# Side-chain substitutions in a nanobody designed against V-type ATP synthase subunit F

A surface rich in charged and hydroxyl-bearing side chains poses a difficult problem for a binder, because each polar group taken out of water needs a new partner at a suitable distance and angle. The site examined here, on V-type ATP synthase subunit F from the Terrabacteria group, was such a surface, with glutamates and arginines interspersed among serine, threonine and a few nonpolar residues. The binder was a nanobody (VHH). All structures and effects described here were predicted, and none was measured.

Target sequence: MYRLGIITDSESATGFRLAGADVREAATPQEALEHLRSFVTLDYGLVAINEALLEGTGEERTRMLRDRDLPIIVPFPATQAVIESGEVYIARLVKEHIGFYVKLR

Starting nanobody: QVQLVESGGGLVQPGGRLRLSCAASGFTSSIDVMQWYRQSPGTERELVAAIDIAGGRTDYGDSVKGRFTISRDNAKTTVYLEMNSLKPEDTATYYCSAVSPGGIYWGRGTQVTVSS

Predicted starting complex, target first:
């Protein structure tokens, strides 16, 4: 069973937490990268990240994930209008991207 | 009050050893990961070592792998960094960091200087 982590801004975080997801808040791409490092250490399978927090992190993310199969990184749109329900988004994420049985906690 | 208190830094000769400690207190939720970062003047902070507090899995920066060891105490409130075969390029301020659902927290840092 693979674990799912969510990295997003404080405004979006509440919906994912109410859906029971493991959410880490980041205000900057550097904070997001630090949370991603934590999820790698914790052996997570899937990490969804607000795409606004990926700016400038490509080189470090590549280095961090070198020689690793997991976690799979899934960017999601920064706009609030796209995210209506954390639970619905998580279900769609699992169906669309990996087909894995994913543990929310 | 969340606190991370580092100790054990100092001056040591090349090839020497040091042990850093970081004591965590005041957390209202569980700590998921504790880690050591380091920074020299004019550079970005870099990961040194990290540990999954509950599961014990560890991770290391490339430049220290095989020389440094991160561990935790039985109460899981203190982490250690055993630093062996120290080199001048290990000279830096070493920061303890803790990651919880509530956020990322940083200590004040402890200085390690490796010089003859």
């Amino acid at each position: 069973m693979y674990r799912l982590g969510i990295i997003t801004d404080s405004e979006s975080a509440t919906g994912f937490r109410l859906a029971g997801a493991d959410v880490r808040e980041a205000a900057t791409p550097q904070e997001a990268l630090e949370h991603l490092r934590s999820f790698v250490t914790l052996d997570y399978g899937l990490v969804a990240i607000n795409e606004a927090l990926l700016e400038g992190t490509g080189e470090e993310r590549t280095r961090m994930l070198r020689d690793r199969d997991l976690p799979i990184i899934v960017p999601f749109p920064a706009t609030q209008a796209v995210i209506e329900s954390g639970e619905v988004y998580i279900a769609r994420l699992v169906k669309e991207h990996i087909g894995f049985y994913v543990k929310l906690r | 009050q969340v606190q991370l208190v580092e100790s054990g830094g100092g001056l040591v000769q090349p090839g020497g050893r040091l042990r850093l400690s970081c004591a965590a207190s005041g957390f209202t939720s569980s700590i998921d990961v504790m880690q050591w970062y380091r920074q020299s003047p004019g550079t970005e902070r870099e990961l040194v070592a990290a540990i999954d507090i509950a599961g014990g899995r560890t991770d290391y920066g490339d430049s220290v792998k095989g020389r440094f060891t991160i561990s935790r105490d039985n109460a899981k409130t203190t982490v250690y960094l055993e630093m062996n075969s120290l080199k001048p390029e290990d000279t830096a301020t070493y920061y303890c960091s803790a990651v919880s659902p509530g956020g990322i927290y940083w200590g004040r840092g402890t200085q390690v200087t490796v010089s003859s």

Residues were numbered sequentially along each chain, without an antibody numbering scheme. In the starting model, the binder's three complementarity-determining loops (CDRs) lay along a target helix. In CDR1, Asp32 formed a salt bridge with target Arg24, and Val33 rested on target Ser38, Thr41 and Leu42. In CDR2, Asp52 and Arg57 met target Leu42 and Asp43, respectively, while Asp59 paired with target Arg37 and Arg68. In CDR3, Val99 touched target Ser38, and Ile104 covered target Glu34 and His35.

Each variant was built from, and compared with, the best design up to that point, termed the template.

## 1. V99T/S100E

The V99T/S100E variant was predicted to gain affinity for the target and became the template. In CDR3, Thr99 kept the contact that valine had made with target Ser38 and added a hydrogen bond to it. Glu100 only grazed target Arg24 and His35, much as serine had grazed Arg24. Nearby, binder Pro101 gained contact with target Arg24 and a backbone-to-backbone hydrogen bond with target Glu25, and binder Ile104 reached target Glu31. Threonine offers a hydroxyl within a valine-like shape, which plausibly suited the opposing serine, although neither substitution was tested alone.

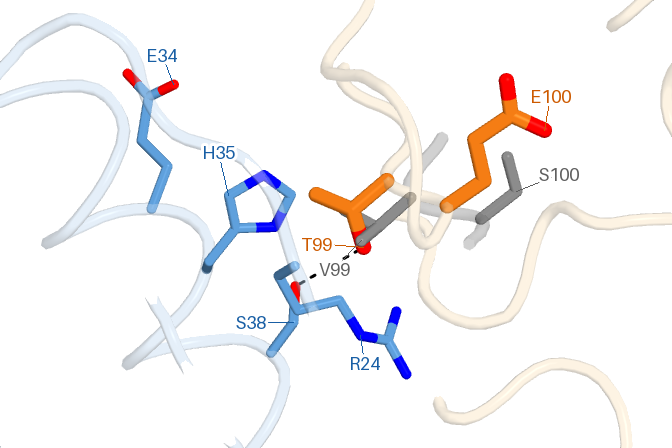
V99T/S100E beside target Arg24, Glu34, His35 and Ser38, with old side chains in gray, new ones in orange and target residues in blue. Throughout, dashed lines are the polar contacts of just the one model drawn; the discussion ignores those that don't recur across predictions.

## 2. R57K/E100I

The predicted consequence of R57K/E100I was greatly weakened binding. In the template, CDR2 Arg57 donated a hydrogen bond to the backbone of target Thr41 and formed a salt bridge with target Asp43, despite lying near target Arg68. CDR3 Glu100 was peripheral. The variant could not be placed reliably on the target. Lysine retains the charge of arginine but lacks its broad array of hydrogen-bond donors, which may have mattered, though the isoleucine could also have contributed.

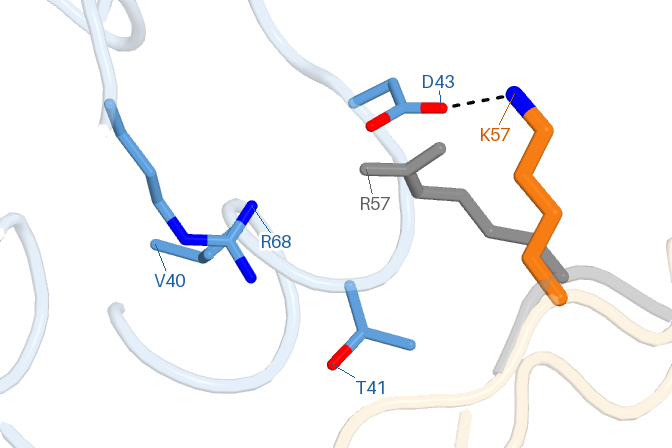
R57K with target Val40, Thr41, Asp43 and Arg68.

## 3. D59T

Modelling suggested that D59T severely hindered recognition of the target. Asp59 in CDR2 had formed salt bridges with target Arg37 and Arg68, whereas the threonine variant had no dependable bound arrangement. A neutral hydroxyl was probably a poor replacement for a carboxylate facing this positive patch.

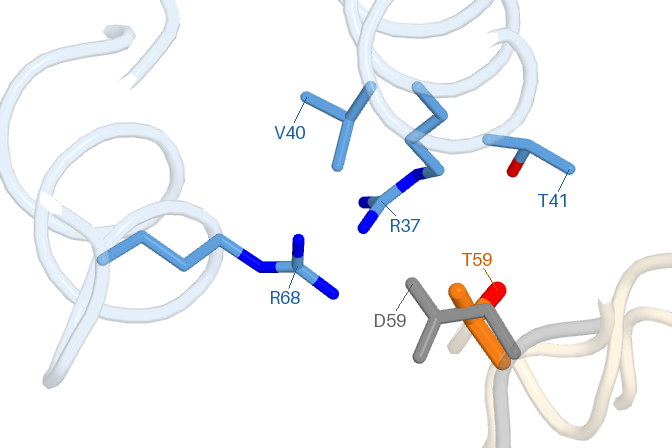
D59T with target Arg37, Val40, Thr41 and Arg68.

## 4. R57N/I104F

The R57N/I104F variant was expected to lose much of the template's affinity. CDR2 Arg57 had engaged target Thr41 and Asp43, and CDR3 Ile104 had lain against target Glu31, Glu34 and His35. No credible complex emerged. Asparagine may have been too short at one end of the helix, or phenylalanine too bulky at the other, but their effects could not be separated.

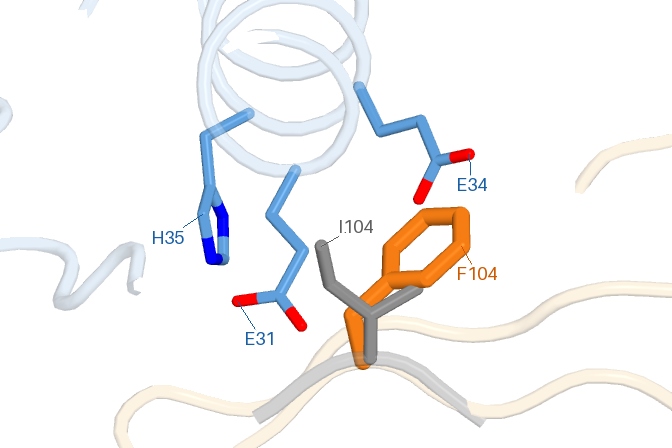
I104F near target Glu31, Glu34 and His35, with the variant overlaid on the template's pose.

## 5. G102R

The computed consequence of G102R was strengthened binding, and the substitution was carried forward. Gly102 in CDR3 had made no persistent contact. Arg102 formed a salt bridge with Glu25 on a target strand, but also approached the like charge of target Arg17. These opposing interactions left the role of charge uncertain, and replacing a flexible glycine may itself have steadied the loop.

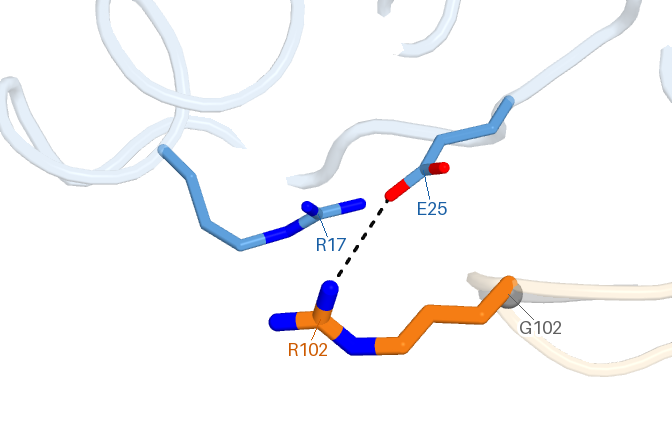
G102R with target Arg17 and Glu25.

## 6. R57H

Our model suggested that R57H hindered recognition of the target. His57 in CDR2 rested against target Thr41, but lacked arginine's hydrogen bond to that residue's backbone and its contact with target Asp43. The shorter, largely neutral side chain apparently gave up more than it gained by avoiding repulsion from target Arg68.

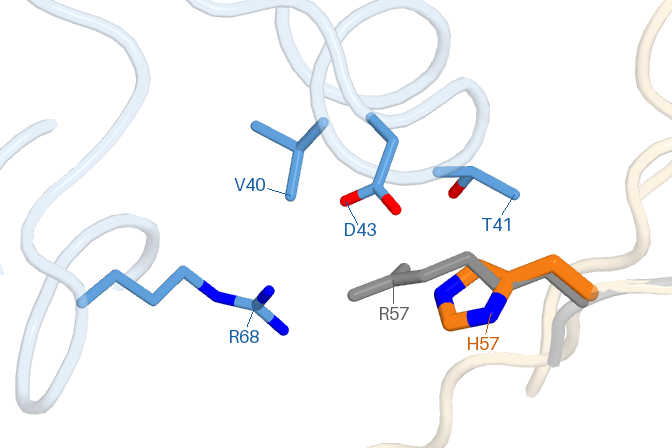
R57H with target Val40, Thr41, Asp43 and Arg68.

## 7. D52V

The D52V variant was predicted to suffer a large loss of affinity. Asp52 in CDR2 had lain against target Leu42, seemingly a good partner for valine, yet the variant's position on the target was unresolved. That contact did not explain the result. The aspartate may have supported the loop's shape, or the branched valine may have fitted poorly.

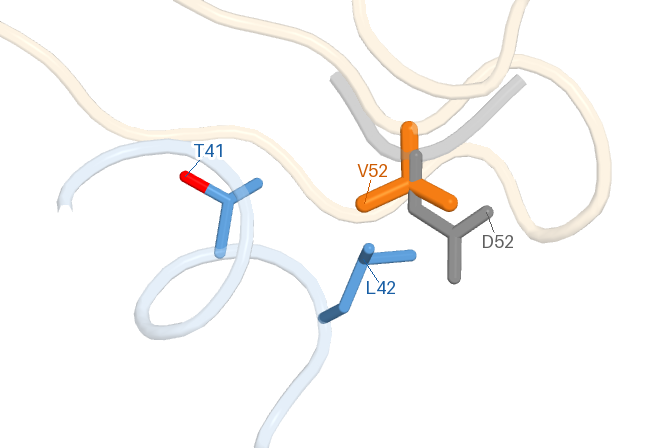
D52V with target Thr41 and Leu42.

## 8. T99I/E100S

The modelled consequence of T99I/E100S was much weaker binding. These CDR3 substitutions removed the hydroxyl that bonded to target Ser38 and restored the starting serine at a position with only marginal contacts. No reliable binding geometry was found. Placing a larger, nonpolar side chain against target Ser38 seemed the likelier cause, although it was not isolated.

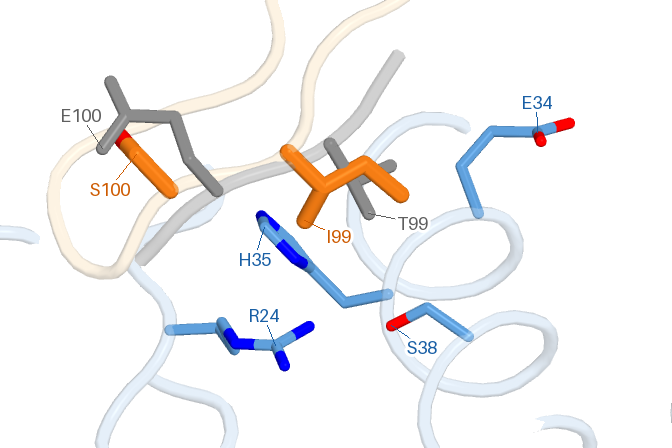
T99I/E100S with target Arg24, Glu34, His35 and Ser38.

## 9. R57N/T99A

The calculations suggested that R57N/T99A impaired recognition of the target. In CDR2, Asn57 only brushed target Thr41 and Asp43, and in CDR3, Ala99 scarcely reached target Arg24 and Ser38. The hydrogen bonds to the Thr41 backbone and to Ser38 were both gone, so either shortening could have contributed. Because this variant still adopted a defined pose, Asn57 did not invariably prevent one.

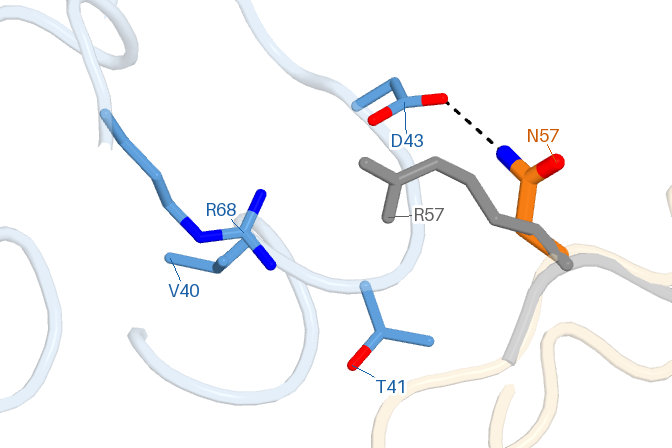
R57N with target Val40, Thr41, Asp43 and Arg68.

## 10. R57E/G103L

The R57E/G103L variant was expected to lose affinity sharply. It reversed the charge of CDR2 Arg57, beside target Asp43, and enlarged CDR3 Gly103, which had lightly touched target His35. The model gave no trustworthy complex. Glutamate could have repelled target Asp43 and could not donate a hydrogen bond to the target Thr41 backbone, while leucine might separately have crowded CDR3.

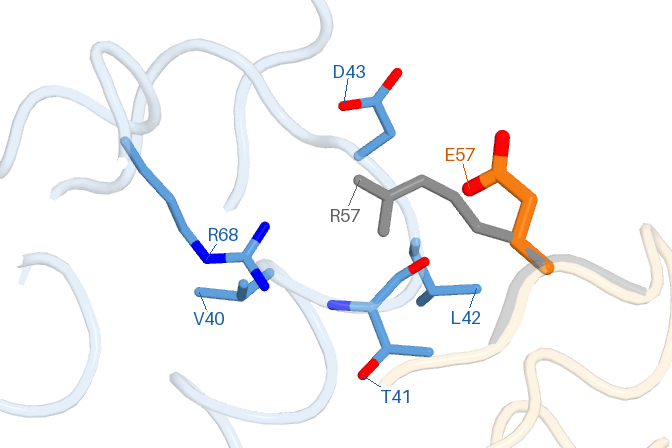
R57E near target Val40, Thr41, Leu42, Asp43 and Arg68, with the variant overlaid on the template's pose.

## 11. A50T/D59S

For A50T/D59S, the predicted consequence was greatly weakened binding. In the template's CDR2, Ala50 sat against target Thr41, and Asp59 retained its salt bridge with target Arg68. The variant had no well-defined placement. Loss of the negative charge was consistent with the D59T result, though extra bulk at binder position 50 may have added to the cost.

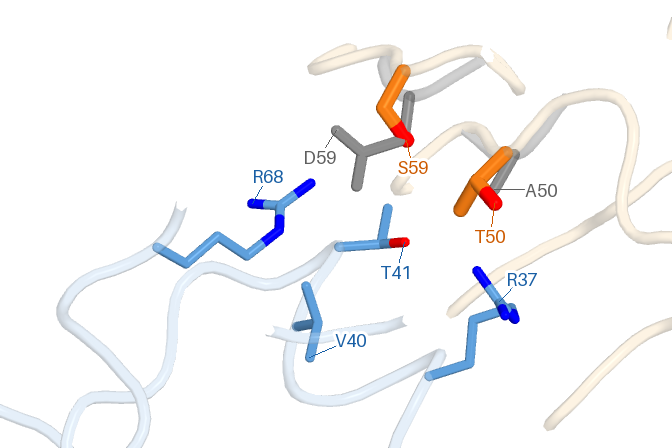
A50T/D59S near target Arg37, Val40, Thr41 and Arg68, with the variant overlaid on the template's pose.

## 12. D59E/T99I

Our model suggested that D59E/T99I strongly hindered recognition. The template's Asp59 in CDR2 and Thr99 in CDR3 had bonded to target Arg68 and Ser38, respectively, and no dependable contacts could be assigned to their replacements. Glutamate preserved the charge, but its extra methylene may have misplaced the carboxylate. Since T99I also occurred in variant 8, this result did not establish that glutamate was itself unsuitable.

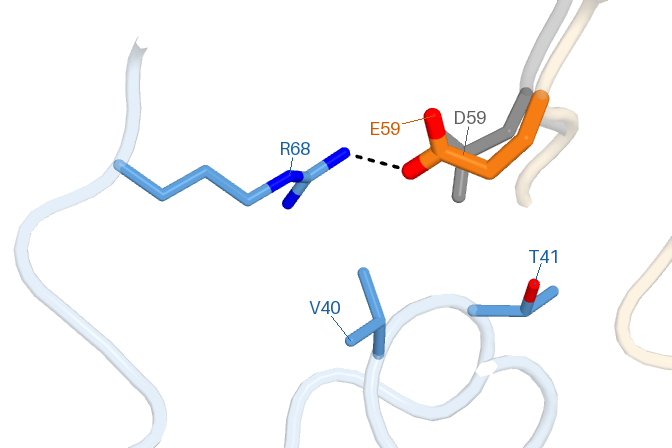
D59E with target Val40, Thr41 and Arg68.

## 13. Q35A/I104V

The Q35A/I104V variant was predicted to gain affinity and became the template. In CDR1, Ala35 gave up glutamine's hydrogen bond to target Ser38 and made no lasting contact. In CDR3, Val104 kept isoleucine's contacts with target Glu31, Glu34 and His35. New interactions appeared around target Glu34, which gained contact with binder Tyr37 and Thr99 and a hydrogen bond from binder Ser97. One or both smaller side chains may have allowed the helix to settle closer.

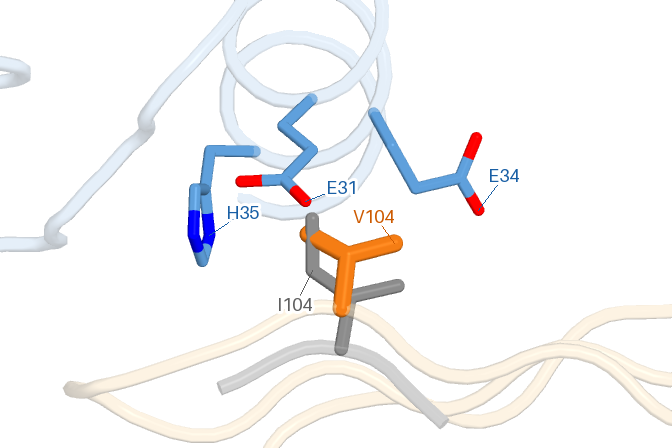
I104V with target Glu31, Glu34 and His35.

## 14. R102E

The computed consequence of R102E was essentially preserved binding, and the template kept Arg102. The CDR3 salt bridge with target Glu25 gave way to a like-charge approach, while the repulsion from target Arg17 disappeared. Elsewhere, binder Asp59 gained a hydrogen bond to target Thr41, and binder Thr99 lost contact with target His35. Tolerance of either charge suggested that the earlier benefit of G102R did not depend on the salt bridge.

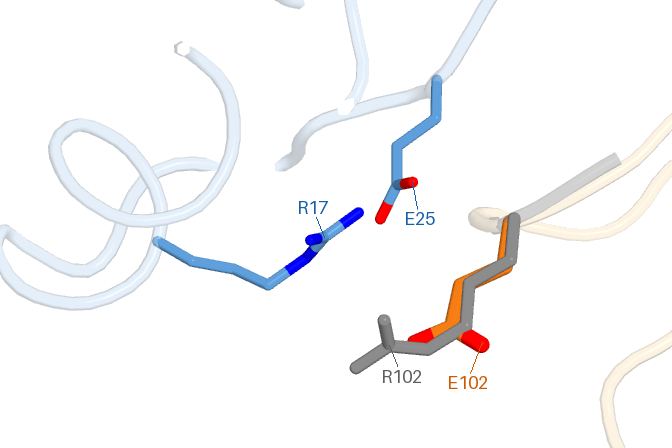
R102E with target Arg17 and Glu25.

## 15. S97R

Modelling suggested that S97R severely impaired recognition of the target. Ser97 in CDR3 had formed a hydrogen bond with target Glu34, but Arg97 found no steady partner. The binder shifted, and its framework Tyr37 lost contact with the same glutamate. Although arginine complements glutamate in charge, it was probably too large for the space that serine had occupied.

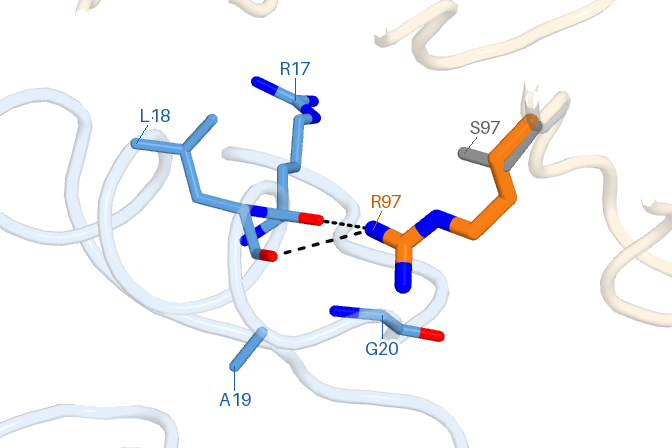
S97R with target Arg17, Leu18, Ala19 and Gly20, with the template binder overlaid on the variant's pose.

## 16. D59V

The D59V variant was expected to have far lower affinity than the template. Valine could not reproduce the salt bridge from CDR2 Asp59 to target Arg68, and no convincing bound structure was obtained. Together with the threonine and serine variants, this pointed to a need for negative charge at this position.

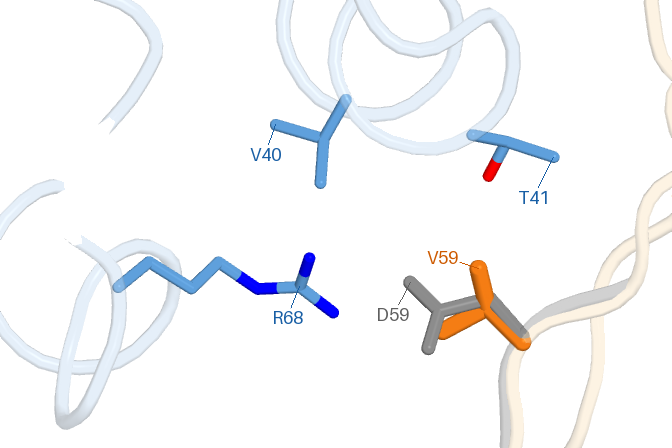
D59V near target Val40, Thr41 and Arg68, with the variant overlaid on the template's pose.

## Final design and target preferences

The best design was variant 13, which carried Q35A/V99T/S100E/G102R/I104V. It was predicted to bind far better than the starting nanobody, and its interface was modelled with confidence.

Final nanobody: QVQLVESGGGLVQPGGRLRLSCAASGFTSSIDVMAWYRQSPGTERELVAAIDIAGGRTDYGDSVKGRFTISRDNAKTTVYLEMNSLKPEDTATYYCSATEPRGVYWGRGTQVTVSS

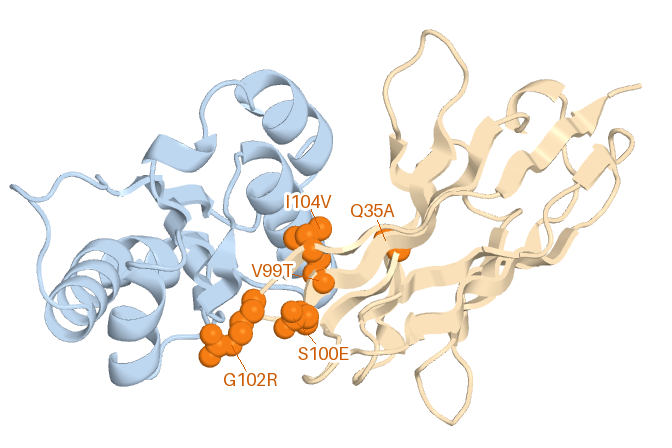
The final complex, with the target in pale blue, the binder in pale orange and side chains that differ from the start as orange spheres.

In CDR2, the predictions favored Asp59 opposite target Arg68, and Arg57, a long hydrogen-bond donor, reaching the target Thr41 backbone and Asp43. They also favored aspartate over valine at binder position 52, despite the adjacent target Leu42. In CDR1, Asp32 paired with target Arg24 and Val33 covered target Ser38, Thr41 and Leu42, although neither was varied.

Along the target helix, the predictions favored compact binder residues: the hydroxyls of Ser97 and Thr99 for target Glu34 and Ser38, and the combination of Ala35 and Val104. Framework Tyr37 and Trp106 completed the contacts around target Glu34. Binder Pro101 made backbone hydrogen bonds to target Arg17 and Glu25, while neighboring position 102 accepted either charge.

The clearest changes to avoid, according to the models, were neutralizing binder Asp59, shortening Arg57, placing valine at position 52 and crowding position 97 with arginine. Nonpolar replacements for Thr99 were also disfavored, though only in paired substitutions. Overall, the predictions favored polar groups matched to their partners in reach as well as charge.